A tyrosine in a surface loop marks this site on the fibrinogen C-terminal domain-containing protein of Capitella teleta, a surface formed by loops and short helical stretches. A 74-residue minibinder meets it with its first and third helices. All structures and binding outcomes here are computed from models of the complex, not measured.

Target sequence: MDIQKSGETQSGVYTVHVASRSIQVYCDMVTDGGGWLVIQRRVDGSQNFRLGWNDYAAGFGSVAGEFWLGNRNIHLLTSTNQDVSLRFDLADGEGEKRYAQYDYFQVMSEAEKFKLIISGYTGDAGDAMSAIHNGMKFSTIDQDNDIYSKNCAVQFKGAWWYAKCHSANPNGLYLNGTHTSYADGIEWSPWKGQHYSLQFFEIKIRPHY

Starting binder, the initial lead: QTEEEDDREMFDAIAFLQQQIARGNDRDAELRRKAAERLNRIARNLGSSVRVDPDAEGLTFQTLHEALIRVYRQ

The predicted pose of the binder on its target:
């Protein structure tokens, strides 16, 4: 978490130490002054994100490409005495970019179904998280913890802190732009609505002082 | 109207208001008025007592969003 404190200035793969664990992570040392630890990336559709609870808990993919860091790792990184900020960086197929940033982000333990705590929105993408997703448990296609009568993860082809169901679907299908199906792509509904799957999506965390 | 149709209408209305807030579109009074009428219809269909005045002077997409979230949480 404190890569920037070490004086490193290049983005890339770093080893970070949280509690008694060492974790290999990708760090963004450029965006908004740098110091971001990336927990998810979508860029080309090469990684299958339609996976189950155990995969989302442990993490999957490659930190050099598309990946999910793992809910156990994210919990470990956000459950210290240090407040953690969260940032979403989004891009469409036309090169337009937007971001959403939250001052406070925490993911609870697996026993608590990786419940999301998020607040303090700023950005130009619109706030997809505060009203709908804050306080929700994580759901996958094989473990439904949402507040809907049906399985949101099955219906919207992803894994997320679904409610009934979502305003953000970052782990949805990589549908590469406009699509006719409803809200099952990589959607950020305040920016692009329910029928546009973003070509670039990146989620990252940084200490909030 | 089925339960699924009511749910999608609610979800679409929330998404629409979030988009208008993100775009800063509060200058379009007719769009705000139509959004208020849509909110009231959704609220009636769901048995909520939440209502907004489509012609209110302080009406914004933010106040509509807050009202619709109150309907959603019931």
């Amino acid at each position: 978490m404190d890569i920037q404190k070490s004086g490193e200035t290049q983005s890339g793969v770093y080893t970070v130490h949280v509690a008694s664990r060492s974790i290999q992570v990708y760090c963004d040392m450029v965006t908004d002054g740098g110091g971001w630890l990336v927990i998810q990336r979508r860029v080309d559709g090469s990684q299958n994100f339609r996976l189950g609870w155990n995969d989302y808990a442990a993490g999957f993919g490659s930190v050099a490409g598309e990946f999910w860091l793992g809910n156990r790792n994210i919990h470990l990184l956000t459950s210290t005495n240090q407040d953690v900020s969260l940032r979403f960086d989004l891009a469409d197929g036309e090169g337009e970019k937007r971001y959403a940033q939250y001052d406070y982000f925490q993911v609870m333990s697996e026993a608590e179904k990786f419940k999301l705590i998020i607040s303090g929105y700023t950005g130009d993408a619109g706030d997809a998280m505060s009203a709908i997703h804050n306080g929700m448990k994580f759901s996958t296609i094989d473990q439904d913890n949402d507040i809907y009568s049906k399985n949101c993860a099955v219906q919207f082809k992803g894994a997320w802190w679904y409610a009934k169901c979502h305003s953000a679907n970052p782990n949805g299908l990589y549908l590469n732009g406009t699509h006719t199906s409803y809200a099952d792509g990589i959607e950020w509904s305040p920016w692009k609505g329910q029928h546009y799957s973003l070509q670039f999506f990146e989620i990252k965390i940084r200490p909030h002082y | 109207q089925t339960e699924e149709e009511d749910d999608r209408e609610m979800f679409d209305a929330i998404a629409f208001l979030q988009q208008q807030i993100a775009r800063g579109n509060d200058r379009d009074a007719e769009l705000r008025r139509k959004a208020a009428e849509r909110l009231n219809r959704i609220a009636r269909n769901l048995g909520s007592s939440v209502r907004v005045d489509p012609d209110a002077e302080g009406l914004t997409f933010q106040t509509l969003h807050e009202a619709l979230i109150r309907v959603y949480r019931q």

That tyrosine is Y182. Like it, every residue cited with a number above 100 belongs to the target; lower numbers belong to the binder.

## Candidate 1: D12Y

Binder D12, in helix 1, hydrogen-bonds to target Y182. The D12Y variant is predicted to lose affinity. The new ring rests against Y182 and H195 and hydrogen-bonds to H195, which apparently does not repay the loss of the aspartate's bond.

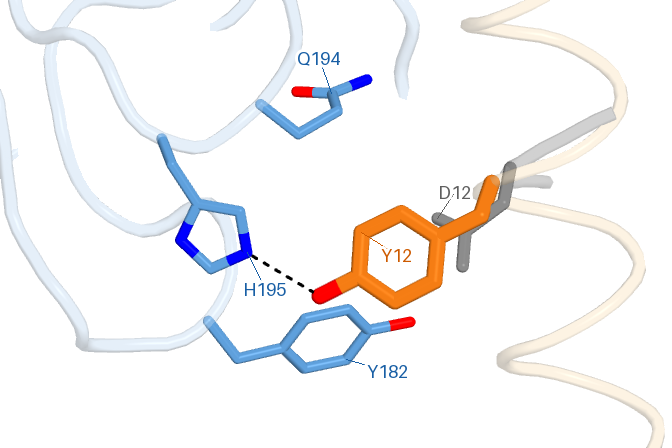
D12Y beside target Y182, Q194 and H195, with the old side chain gray, the new one orange and target residues blue. Each close-up shows one of several predicted models, with close polar atoms joined by dashes; the discussion ignores those that don't recur across predictions.

## Candidate 2: E4Y and F11Y

In helix 1, E4 forms a salt bridge with target K150, while F11 lies against H166, Y182 and Q194. The E4Y/F11Y variant performs worse than the current lead in the model. Y4 hydrogen-bonds to Q155, and Y11 turns to K164, bonding to its backbone and that of C165. Losing the charge pair and displacing the ring may both contribute.

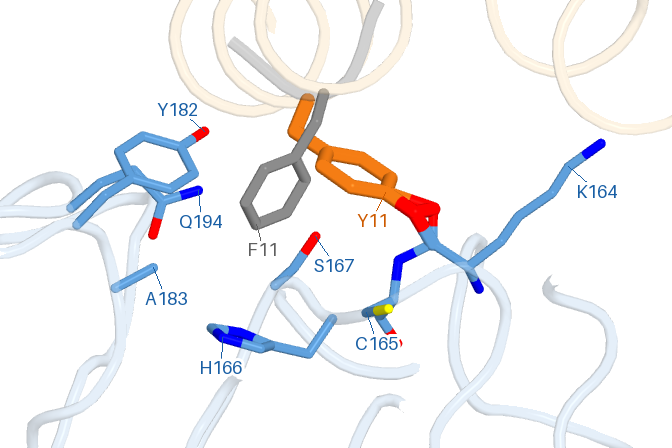
F11Y with target K164, C165, H166, S167, Y182, A183 and Q194.

## Candidate 3: Y72R

The Y72R mutation replaces a helix 3 ring that sits against target I132 and K164. The predicted outcome is a steep decline in binding. The model cannot place the variant reliably, so its contacts are unknown. Arginine plausibly covers the isoleucine poorly and brings positive charge close to the lysine.

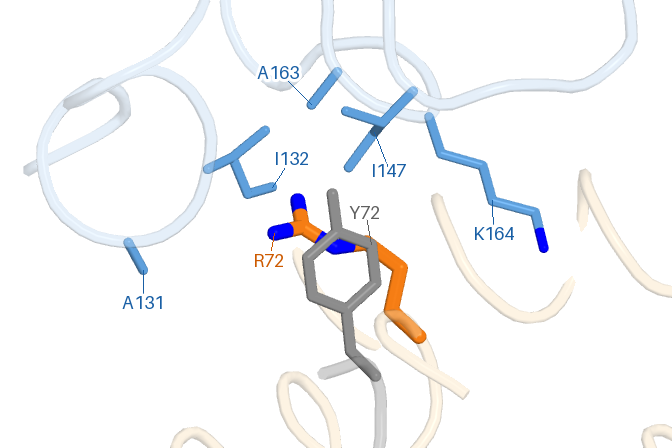
Y72R with target A131, I132, I147, A163 and K164.

## Candidate 4: R8F

R8 of helix 1 leans on target Y182. The R8F variant is expected to lose affinity. F8 only grazes Q155, F156 and Y182, and although F11 gains contact with F156, the bond from D12 to Y182 disappears. A flexible arginine seems to fit along the tyrosine better than a rigid ring.

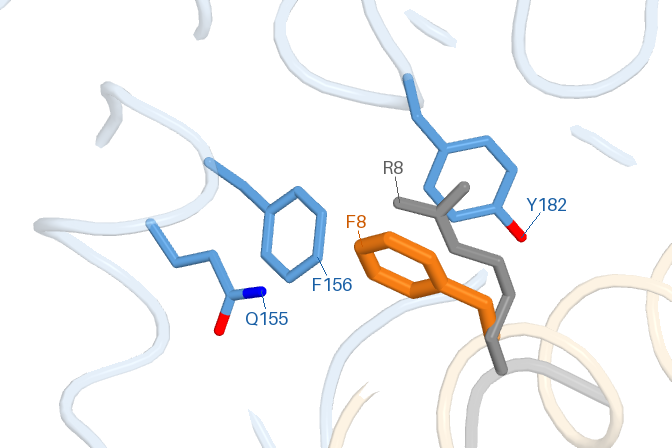
R8F with target Q155, F156 and Y182.

## Candidate 5: A15S

A15 of helix 1 touches target S189. The A15S variant is predicted to outperform the current lead, and it takes over that role. S15 hydrogen-bonds to S189 and contacts Q194. The hydroxyl probably helps by giving a polar neighbor a partner while adding little bulk.

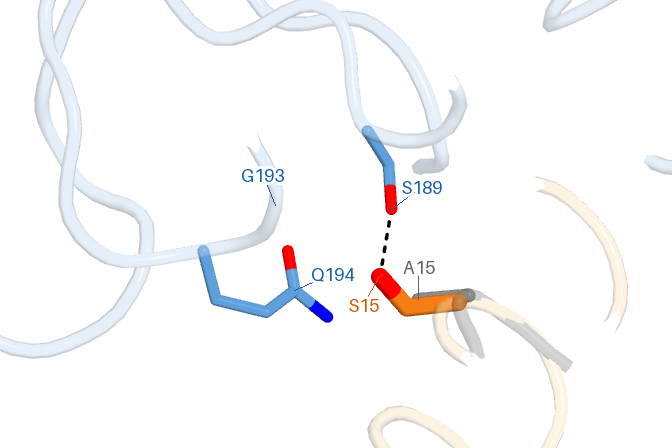
A15S with target S189, G193 and Q194.

## Candidate 6: R8W and F11Y

R8W and F11Y together alter helix 1, where R8 contacts target Y182 and F11 contacts H166, Y182 and Q194. Predicted binding declines sharply. Both new rings lie against Y182, but position 11 gives up H166 and Q194, and S15 also loses Q194. Crowding around the tyrosine is possible, though this pair alone cannot apportion the blame.

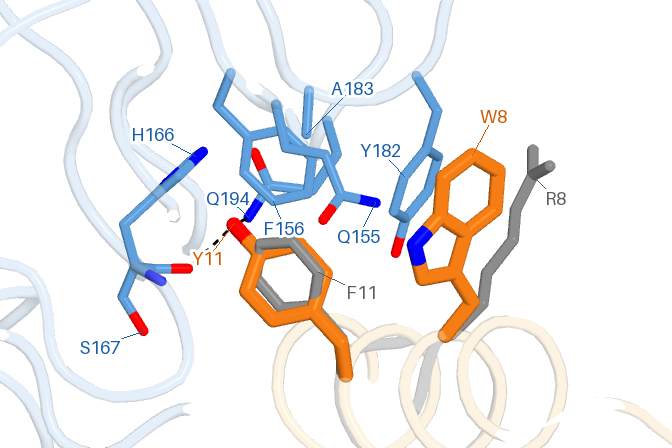
R8W and F11Y with target Q155, F156, H166, S167, Y182, A183 and Q194.

## Candidate 7: F11Y

Here F11Y is made alone, again replacing the ring that meets target H166, Y182 and Q194. The variant is predicted to lose affinity. Y11 touches K164 and Y182 and bonds to the K164 backbone, but leaves H166 and Q194. The new bond evidently does not offset the altered packing. The loss is smaller than in candidate 6, suggesting that R8W carries its own cost there.

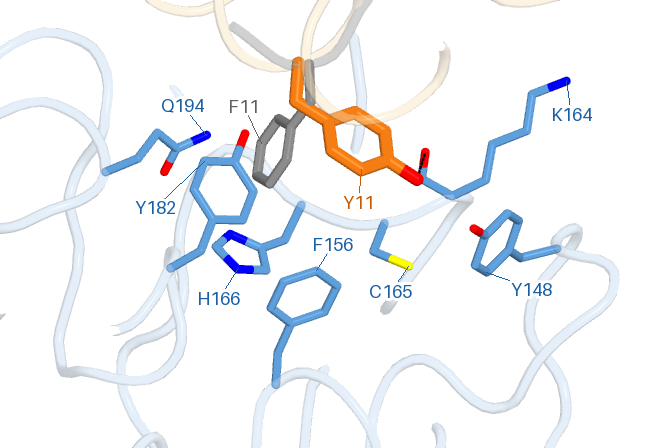
F11Y with target Y148, F156, K164, C165, H166, Y182 and Q194.

## Candidate 8: D7R and Q18E

In the current lead's helix 1, D7 touches and hydrogen-bonds to target Y148, while Q18 bonds to S167 and rests on P190. The D7R/Q18E variant performs far worse in the model. No dependable binding arrangement emerges. Arginine may be repelled by the site's lysines, and glutamate lacks glutamine's hydrogen-bond donor; either could be responsible.

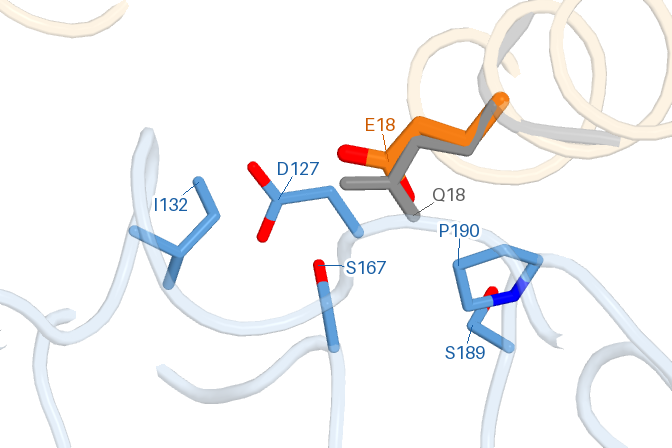
Q18E laid onto the earlier design's pose, with target D127, I132, S167, S189 and P190.

## Candidate 9: Y72D

Y72D replaces the tyrosine that covers target I132 and K164 and, in the current lead, makes backbone hydrogen bonds with K164. The computed outcome is a large decline in binding. The binder's placement becomes uncertain. Since both arginine and aspartate fare badly, the missing ring is a likelier cause than the sign of the charge.

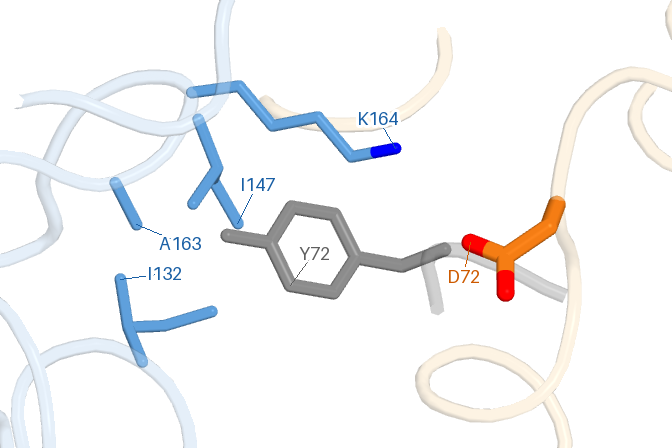
Y72D laid onto the earlier design's pose, with target I132, I147, A163 and K164.

## Candidate 10: H65Q

H65 of helix 3 just brushes target A131. The H65Q variant is expected to lose affinity. Q65 makes equally marginal contact, and binder I14 gains packing against I132. These contacts do not explain the decline.

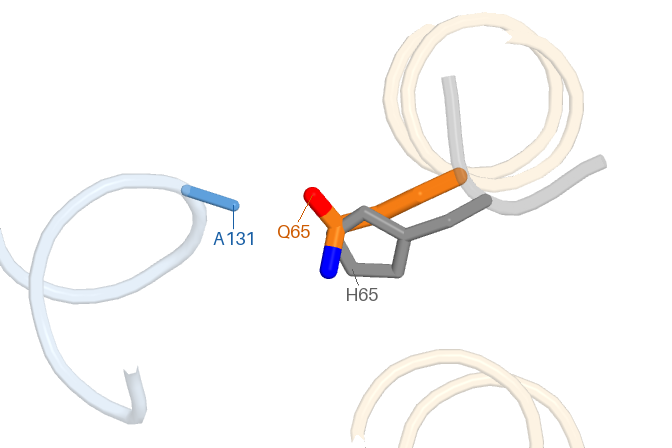
H65Q with target A131.

## Candidate 11: I14Q

I14 of helix 1 is only in light contact with target I132 and S167. The I14Q variant is predicted to perform far worse than the current lead. It has no trustworthy docked position. So slight a contact hardly accounts for this, but a polar amide may be poorly accommodated near I132, or may disturb the binder's own packing.

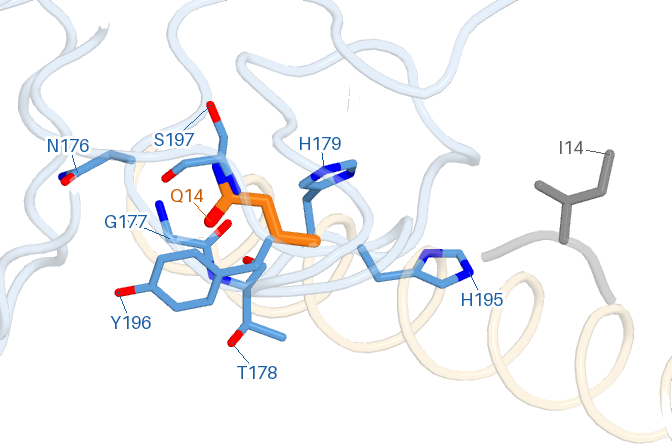
I14Q laid onto the earlier design's pose, with target N176, G177, T178, H179, H195, Y196 and S197.

## Candidate 12: D7M and Y72E

D7M and Y72E replace the aspartate bonded to target Y148 and the ring lying on I132 and K164. The predicted outcome is a decline in binding. M7 contacts Y148 and K164 without the hydrogen bond, and E72 holds on to K164, including through its own backbone, but leaves I132. Binder I69 now reaches I132, and R73 bonds to that residue's backbone and touches I147, while S15 loses Q194. These new contacts may cushion the loss of the ring, though the mutations' effects cannot be separated.

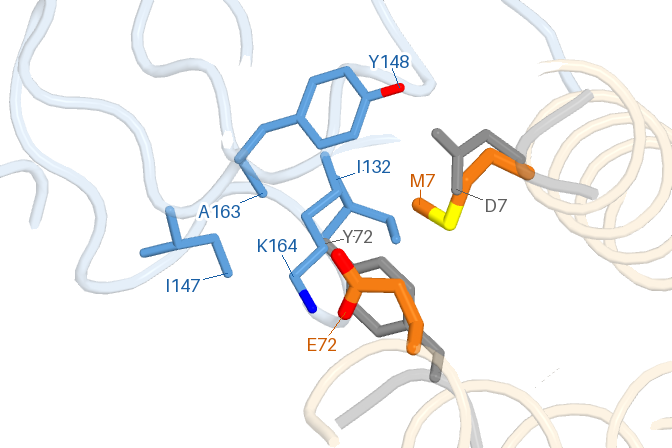
D7M and Y72E with target I132, I147, Y148, A163 and K164.

## Candidate 13: Q18S

Q18 hydrogen-bonds to target S167 and lies against P190. The Q18S variant is predicted to lose affinity. S18 retains P190 but not the bond to S167, and the bond from S15 to S189 also goes. Serine is probably too short to sustain this polar network.

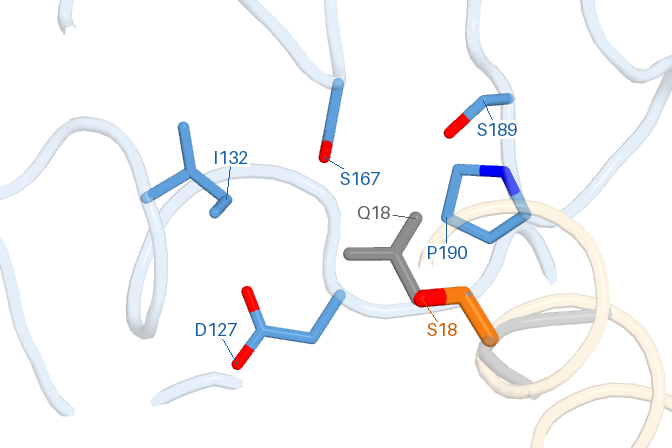
Q18S with target D127, I132, S167, S189 and P190.

## Candidate 14: H65F

H65F replaces the histidine that skims target A131. In the model, the variant performs better than the current lead and succeeds it, retaining A15S. F65 settles against A131, and I14 packs against I132. Because the I14 contact also appears with H65Q, the likelier source of the gain is the nonpolar ring covering the alanine's methyl group.

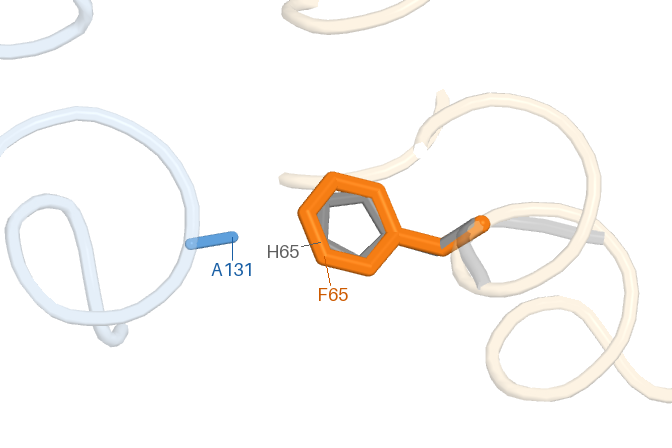
H65F with target A131.

## Candidate 15: F11W and R73F

F11W and R73F are made together. In the current lead, F11 contacts target F156, H166, Y182, A183 and Q194, and R73 of helix 3 bonds to the A131 backbone. Predicted binding improves, and both mutations are kept. W11 spans Y148, F156, K164 and Y182 and bonds to the K164 backbone, while F73 lies on I147. Elsewhere, Q18 gains a bond to S189, I69 reaches I132 and Y72 reaches A163, whereas I14 loses I132 and S15 loses Q194. Broader aromatic packing may explain the gain, but neither mutation can be credited alone.

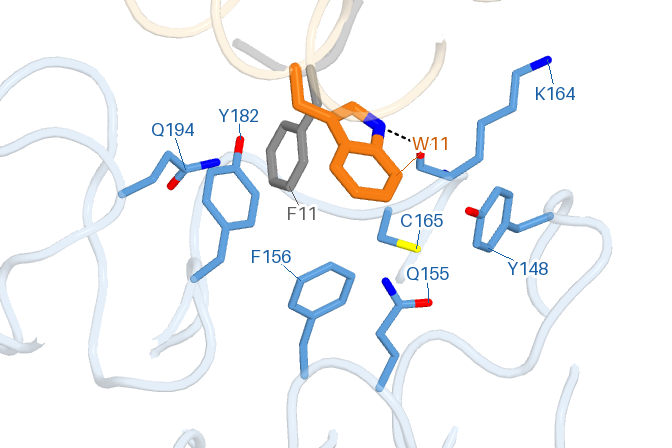
F11W with target Y148, Q155, F156, K164, C165, Y182 and Q194.

## The best design

Candidate 15, carrying F11W, A15S, H65F and R73F, is the best overall. Its interface is modeled with confidence, and it is predicted to bind far better than the starting design.

Final sequence: QTEEEDDREMWDAISFLQQQIARGNDRDAELRRKAAERLNRIARNLGSSVRVDPDAEGLTFQTLFEALIRVYFQ

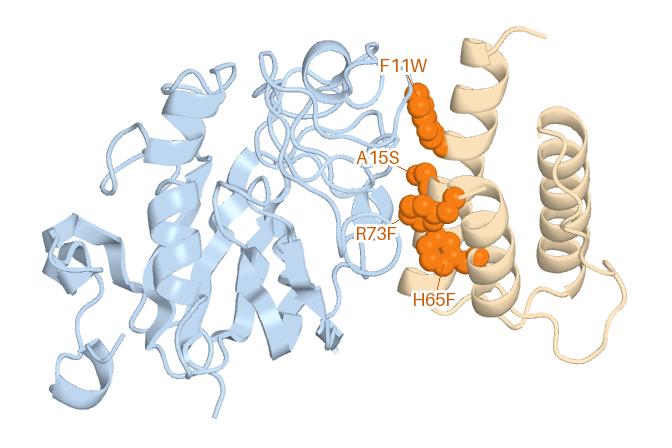
The final complex, with the target pale blue, the binder pale orange and side chains that differ from the start as orange spheres.

## What the target wants

Along helix 1, the predictions favor a large aromatic side chain at position 11, amid target Y148, F156, K164 and Y182: phenylalanine, or tryptophan as tested with F73. Polar residues flank it, with R8 and D12 at Y182, a small hydroxyl at position 15 for S189, and glutamine at 18 to reach S167. E4 pairs with K150 and D7 bonds to Y148, although neither is tested alone. I14 is best left nonpolar despite its slight contact.

Along helix 3, the predictions favor hydrophobic cover for target A131, I132 and I147, supplied by F65, I69, Y72 and F73, with the tyrosine also holding K164. They disfavor charged replacements for Y72, glutamine at 14 or 65, serine at 18, aromatic rings at 8, and tyrosine at 11 or 12.